# A nanobody against Chelativorans endoribonuclease L-PSP

The nanobody covered a helical face of endoribonuclease L-PSP from Chelativorans, where charged and hydrophobic side chains mingled, along with neighbouring loops. Every structure and binding effect described here was predicted by computation, not measured.

Target sequence: MRMSRMALGVALASLFAPSVEALEVERHTYSEWTRTRFSESVTVKGPGKFIFLAGVGAEDHTETEDKSAAILHLGDPYKQCVYAYEKIKTKLADQGATLADVVKQVVYVNDIRYQGPVAQCRREAYGDMPIPANTFLVVSGFAIPGMLLEIDVTAVVPE

Starting nanobody: EVQLQASGGGLVQAGGSLRLSCAASRSISRILVQGWYRQAPGKQRELVASIFPTGFTFYPDSVKGRFAISRDNAENTVYLQMNSLKPEDTAVYYCNTALLNGENFWGQGTQVTVSS

In silico complex, binder last:
Amino acid sequence: MRMSRMALGVALASLFAPSVEALEVERHTYSEWTRTRFSESVTVKGPGKFIFLAGVGAEDHTETEDKSAAILHLGDPYKQCVYAYEKIKTKLADQGATLADVVKQVVYVNDIRYQGPVAQCRREAYGDMPIPANTFLVVSGFAIPGMLLEIDVTAVVPE
Amino acid sequence: EVQLQASGGGLVQAGGSLRLSCAASRSISRILVQGWYRQAPGKQRELVASIFPTGFTFYPDSVKGRFAISRDNAENTVYLQMNSLKPEDTAVYYCNTALLNGENFWGQGTQVTVSS
């Protein structure tokens, strides 16, 4: 009800200022160590389009003669990571998003020695953009032979 | 249907250069990545260059610094500049354009032969 005193008991509801509640994303860190490495929490309020990517590695999108996926940059976790992020960026852009819109990320590698090269790659991909909430895990293996890493990304943009 | 036409192969002396071209029959939307592959007799096909819509490029170590991929969107053409060619670069070269919907388009192969 408003504001207009001429609203004389009219059952019009409307009026106001209240803007439609906009998408609100808050990012928090709770320690000096994490401040430049990743968000410890990310909260999302309001209307938004959520984008869930299937996990991405260095899969070549072409089929081999035996109908399997090839993995590019065998033995090179840094190059596999950069290739994966370029695919992620392209898939996000198809949905109107960038890496700045990522709210949650899980990074899987199959050897702890890949943490350094993958962390470098991730820093280069995000640049000065805010870093999402992030989980990094070492796993025993992936579904495709030769895959050294896989990255699982969730993003959100306004409706 | 998009058709890719690869050209520019040939015979060249070691240390020489060639430029391959991959012309599309029309503009292509929703590209995931474009690339050049090669296959020598008895070997598996291998990637030699990729270019993403962002302009980011990739090369395996075997060709890095010698090969350069580029794209001319106005001409719907992707190029592979090959410098300092070695006999080991002898292969049939194929271009590929991959779309976000999973479709792949391949050019016909173009033979590159590098004599010592």
């Amino acid at each position: 009800m408003r504001m207009s005193r001429m609203a004389l008991g009219v059952a019009l509801a409307s009026l106001f200022a209240p803007s439609v509640e906009a998408l609100e994303v808050e990012r928090h860190t709770y320690s000096e160590w994490t401040r430049t490495r990743f968000s410890e929490s990310v909260t999302v309020k309001g209307p938004g389009k959520f984008i869930f990517l299937a996990g991405v590695g260095a899969e070549d999108h072409t089929e081999t003669e035996d109908k399997s996926a090839a993995i590019l940059h065998l033995g090179d976790p840094y190059k596999q990571c950069v290739y994966a992020y370029e695919k992620i960026k392209t898939k996000l852009a198809d949905q109107g998003a960038t890496l700045a819109d990522v709210v949650k990320q899980v990074v899987y590698v199959n050897d702890i020695r890949y943490q350094g090269p993958v962390a470098q790659c991730r820093r280069e991909a995000y640049g000065d953009m805010p870093i999402p909430a992030n989980t990094f895990l070492v796993v025993s293996g992936f579904a495709i032979p030769g895959m050294l890493l896989e990255i699982d990304v969730t993003a959100v943009v306004p409706e | 249907e998009v058709q890719l036409q690869a050209s520019g192969g040939g015979l060249v002396q070691a240390g020489g250069s060639l430029r391959l071209s991959c012309a599309a029959s029309r503009s292509i939307s929703r590209i995931l990545v474009q690339g050049w592959y090669r296959q020598a007799p008895g070997k598996q096909r291998e990637l030699v260059a990729s270019i993403f819509p962002t302009g980011f490029t990739f090369y395996p170590d075997s060709v890095k610094g010698r090969f350069a991929i580029s794209r001319d969107n106005a001409e719907n053409t992707v190029y592979l500049q090959m410098n300092s060619l070695k006999p080991e670069d002898t292969a049939v070269y194929y271009c590929n354009t991959a779309l976000l919907n999973g479709e792949n388009f391949w050019g016909q192969g173009t033979q590159v032969t590098v004599s010592s």

Numbering runs sequentially along each chain, without an antibody scheme. The covered surface comprised the target's helical stretch from K79 to D94 and loop residues including D60 to T62, L72 and H73. Each trial altered the reference, meaning the best nanobody so far, and was compared with it. Substitutions stayed only if the variant became the reference.

## CDR3 and CDR2 along the loop and helix

Trial 1 made A98→R in CDR3, where the alanine lay against the target's H61. The variant was expected to be a weaker binder. Arginine kept that contact and added a hydrogen bond to the H61 backbone, but the cost of accommodating a long, charged side chain may have outweighed it.

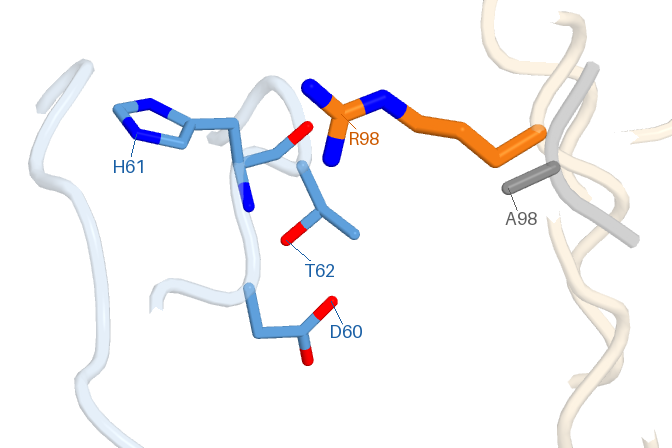
A98→R beside target D60, H61 and T62, with the old side chain gray, the new one orange and target residues blue. Throughout, dashed lines are the polar contacts of just the one model drawn; the discussion ignores those that don't recur across predictions.

Trial 2 combined F56→Y in CDR2 with L100→Y in CDR3. The phenylalanine had rested on the target's V82 and E86, and the leucine on its T90, K91 and D94. A far weaker binder was expected. The complex could not be modelled reliably, and neither tyrosine could be blamed individually.

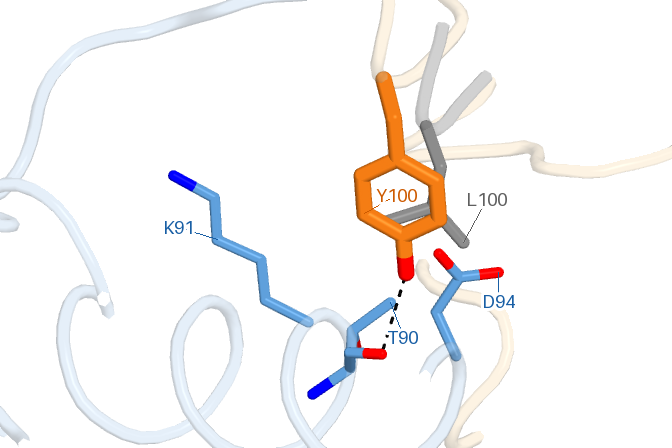
L100→Y with target T90, K91 and D94.

In trial 3, F52→R replaced a CDR2 ring that sat against the target's Y83, E86 and K87. This variant was expected to be a much weaker binder, and it had no dependable placement on the target. Although arginine could in principle pair with E86, the site probably needed the broad, flat face of the ring.

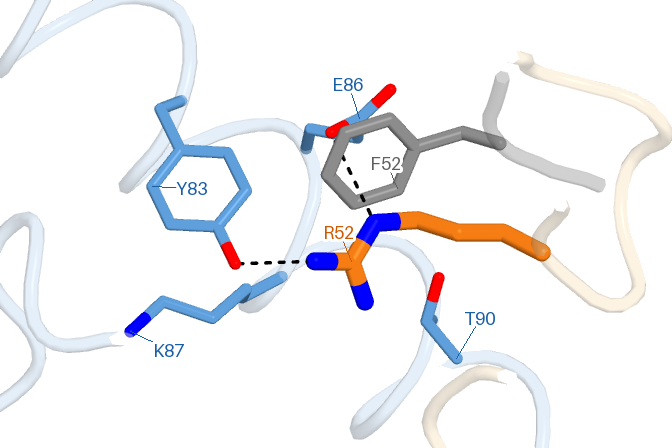
F52→R with target Y83, E86, K87 and T90.

## CDR2 around the target's E86

Trial 4 tested F56→N, removing the ring that lay on the target's V82 and E86. The result was expected to be a stronger binder and became the reference. Asparagine gave up V82 but stayed against E86 and formed a hydrogen bond with it. An amide donor plausibly suited the carboxylate better than a hydrophobic ring did.

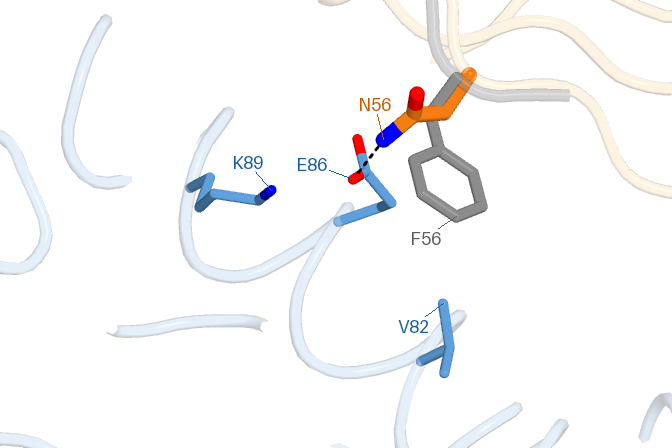
F56→N with target V82, E86 and K89.

Trial 5 followed with N56→D, changing the amide bonded to the target's E86 into an acid. The prediction was for a weaker binder. Aspartate still touched E86, but the hydrogen bond was gone and negative charges now faced each other. Since the two side chains are nearly the same size, lost donation and repulsion were the likely causes.

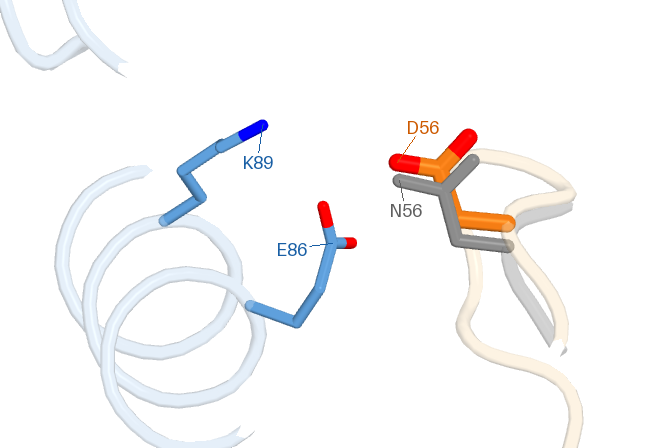
N56→D with target E86 and K89.

Trial 6 introduced P53→H at a CDR2 proline resting on the target's T90. A much weaker binder was expected. Histidine only grazed T90, and a hydrogen bond gained between nanobody N104 and the target's H61 backbone did not compensate. Proline may have supplied both a snug contact and the rigidity to shape CDR2.

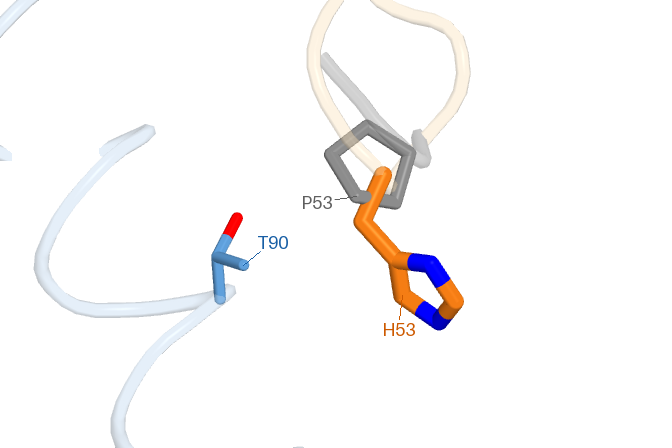
P53→H with target T90.

Trial 7 paired T54→S with Y59→F in CDR2. The threonine had a hydrogen bond to the target's E86, while the tyrosine only brushed its H73 and K79. Together they were expected to make a stronger binder, and both entered the reference. Serine preserved the E86 bond, and F59 formed one with K79 through its backbone. A small shift in the chain may have helped, but neither substitution was tested alone.

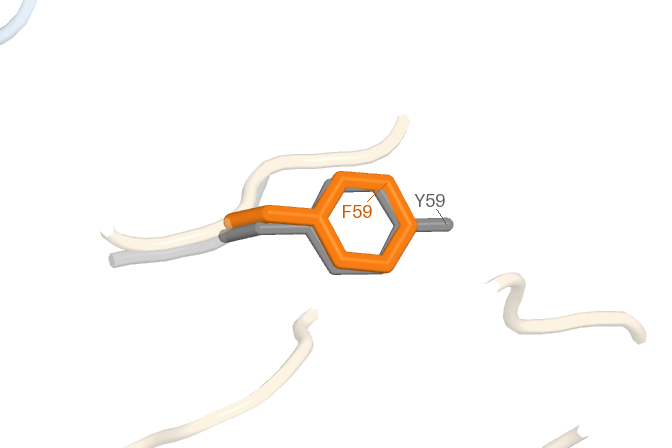
Y59→F, with no target residue near enough to be drawn.

## CDR2 and CDR1 over the target's Y83 and T90

Trial 8 made F58→L, where the CDR2 ring contacted the target's H73, V82, Y83 and E86. This was expected to give a stronger binder, and it became the reference. Leucine retained H73, V82 and Y83 and exchanged E86 for K79, perhaps fitting better between loop and helix. Elsewhere, nanobody N104 gained contact with target T62, F52 lost target K87, and the nanobody's D61 approached the similarly charged target D76.

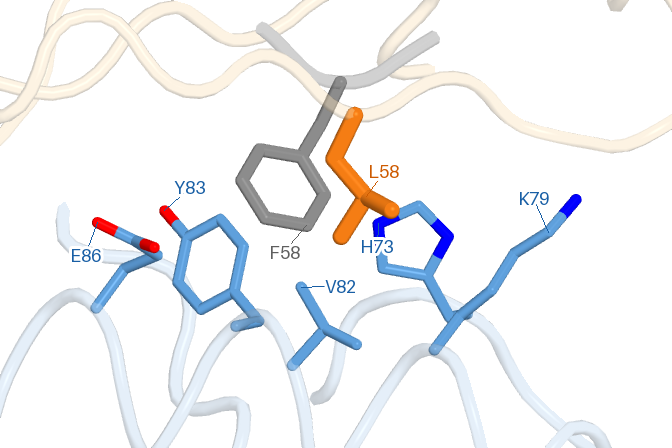
F58→L with target H73, K79, V82, Y83 and E86.

Trial 9 joined I31→E in CDR1 to F52→P. The isoleucine had scarcely reached the target's T90, whereas the phenylalanine lay on its Y83 and E86. The pair was expected to be a far weaker binder, with no trustworthy model of the complex. Removing the ring was a plausible cause, given trial 3, though the added glutamate could also have contributed.

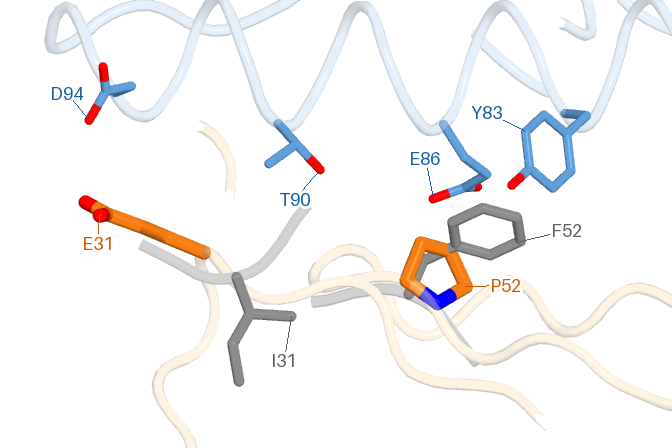
F52→P and I31→E, overlaid on the earlier design's pose, with target Y83, E86, T90 and D94.

## CDR3 and CDR1 from the target's H61 to D94

In trial 10, N104→V replaced a CDR3 asparagine that bonded to the target's H61 backbone and touched its T62. The variant was expected to be a comparable binder, so the reference stood. Valine made only glancing contact with H61, suggesting that the hydrogen bond had offered little net benefit.

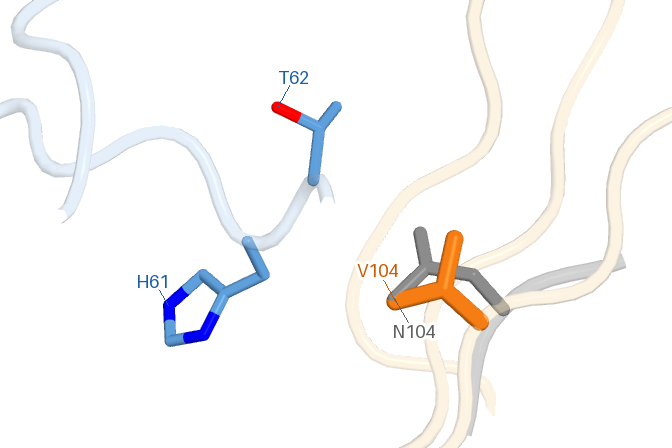
N104→V with target H61 and T62.

Trial 11 tried L100→I, reshaping the side chain that lay across the target's T90, K91 and D94. Expected binding was essentially unchanged, and leucine stayed. Isoleucine held T90 and D94 but lost K91, so an aliphatic residue of this size seemed sufficient.

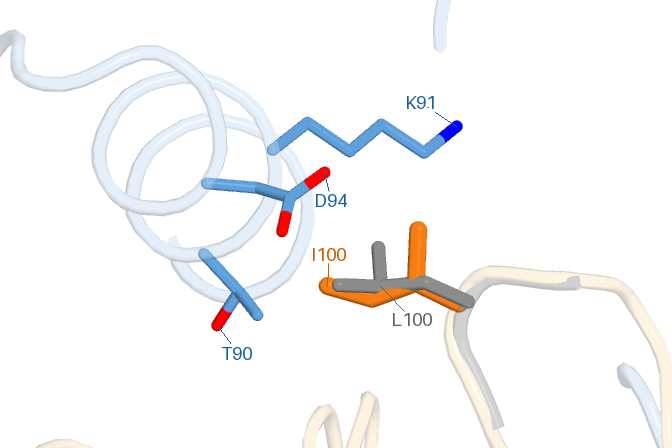
L100→I with target T90, K91 and D94.

Trial 12 made V33→Y in CDR1, where valine in the current reference only skimmed the target's Y83. A weaker binder was expected. Yet tyrosine pressed against H61 and Y83, with hydrogen bonds to Y83 and the H61 backbone. These contacts did not explain the outcome.

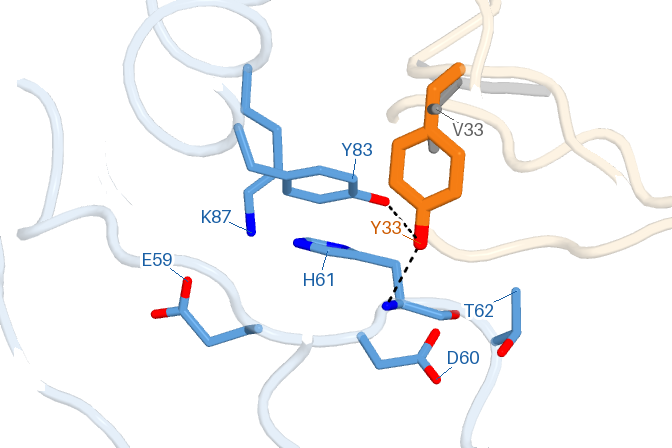
V33→Y with target E59, D60, H61, T62, Y83 and K87.

## The helical face and its borders

Trial 13 tested F52→L at the ring covering the target's Y83 and E86. The variant was expected to be a far weaker binder. Leucine kept only E86, and nanobody L58 lost its contacts with target H73 and K79. Hydrophobicity alone was apparently insufficient, and the ring may have both engaged Y83 and steadied the rest of CDR2.

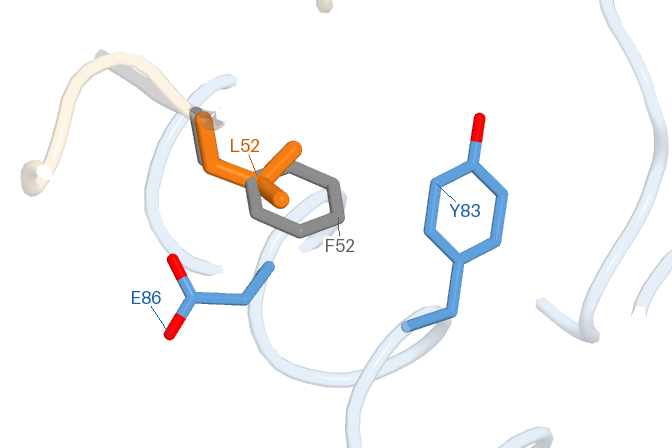
F52→L with target Y83 and E86.

Trial 14 combined F59→Y with N104→S. The backbone of F59 had bonded to the target's K79, while N104 bonded to its H61 backbone and touched T62. The variant was expected to be about as strong a binder, leaving the reference in place. Tyrosine only brushed H73 and K79, and serine just reached H61, T62 and E63. Both hydrogen bonds seemed dispensable, although opposing effects could have cancelled.

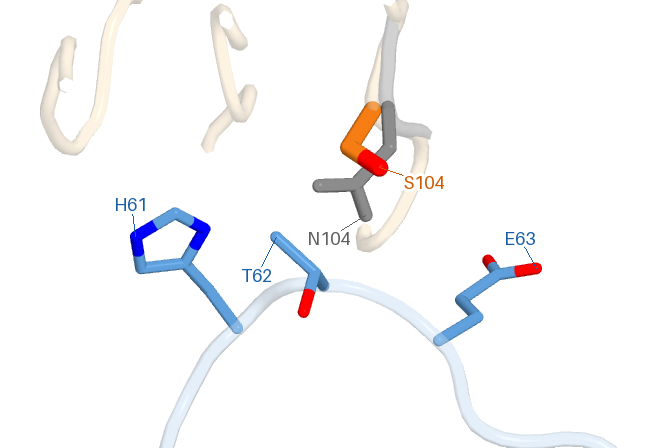
N104→S with target H61, T62 and E63.

Trial 15 made S54→L and L58→A. The serine had bonded to the target's E86, and the leucine had nestled among its H73, K79, V82 and Y83. The expectation was a much weaker binder. L54 merely grazed K89 and A58 hardly met H73 and Y83, although nanobody L32 gained contact with target K91. The lost hydrogen bond, the lost packing or both could have been responsible.

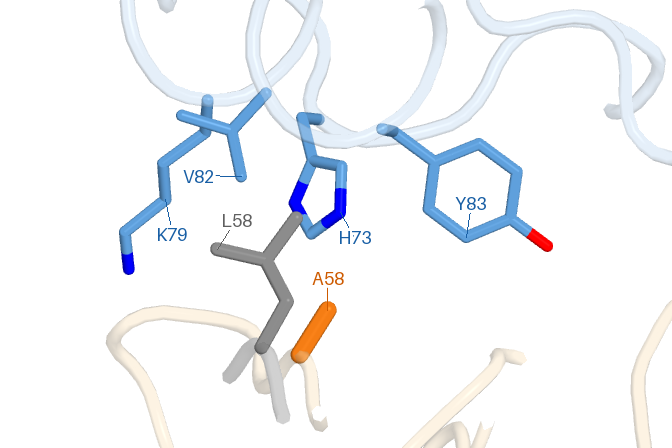
L58→A with target H73, K79, V82 and Y83.

Trial 16 introduced N56→K at the asparagine that touched and bonded to the target's E86. It was expected to be a far weaker binder, and no reliable complex emerged. An opposite charge was therefore no guarantee of a fit. Lysine may have been too long and flexible to take over from the compact amide.

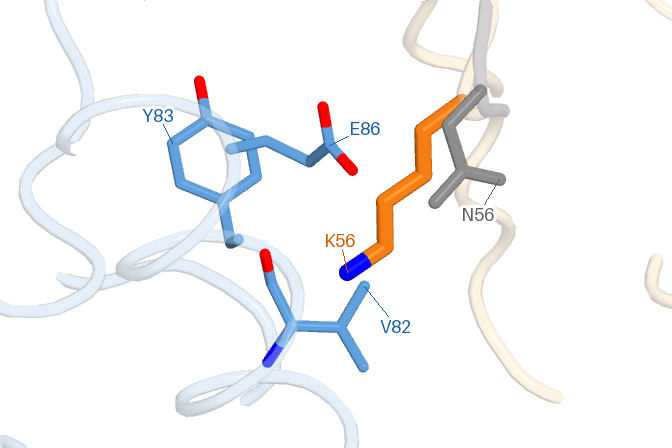
N56→K, overlaid on the earlier design's pose, with target V82, Y83 and E86.

In trial 17, L100→W enlarged the residue lying on the target's T90, K91 and D94. A weaker binder was expected. Tryptophan retained only D94, and nanobody P53 also lost target T90, which suggested that the bulky ring disturbed the fit along the helix.

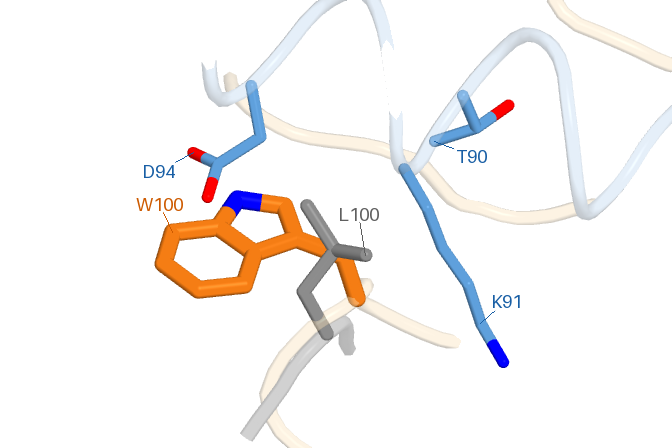
L100→W with target T90, K91 and D94.

## What the target wanted from a binder

The best design came from trial 8 and carried T54→S, F56→N, F58→L and Y59→F, all in CDR2. Its interface was modelled with confidence, and it was expected to be a far stronger binder than the starting nanobody.

Final nanobody: EVQLQASGGGLVQAGGSLRLSCAASRSISRILVQGWYRQAPGKQRELVASIFPSGNTLFPDSVKGRFAISRDNAENTVYLQMNSLKPEDTAVYYCNTALLNGENFWGQGTQVTVSS

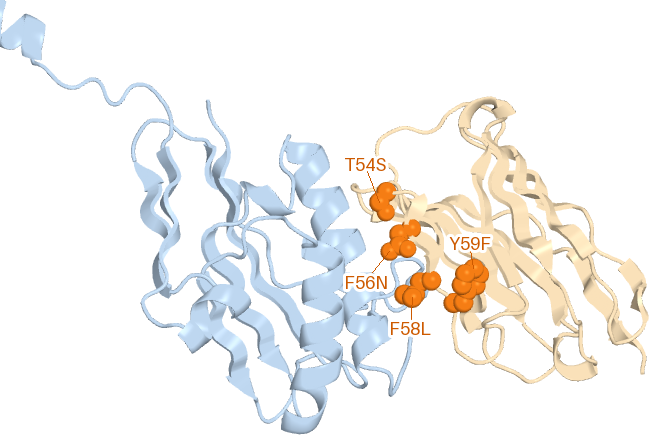
The whole final complex, with the target pale blue, the nanobody pale orange and side chains differing from the start as orange spheres.

The predictions favored a close fit between CDR2 and the helix. That meant the aromatic F52 on target Y83 and E86, the rigid P53 on target T90, and the medium-sized hydrophobic L58 among target H73, K79, V82 and Y83. The target's E86 was best served by small, neutral hydrogen-bond donors, N56 and probably S54. In CDR3, leucine or isoleucine suited position 100, while position 104 was tolerant.

Other nanobody contacts persisted without being tested. R30 formed a salt bridge with target D94, and D61 another with target K79. L32 lay on target H61, K87 and T90, L47 on target L72, and Y37, N96 and W106 on the target's D60 to T62 loop.

The predictions argued against replacing nanobody F52 or P53, placing either charge at 56, or putting bulky residues at 33, 98 or 100, even where these added hydrogen bonds.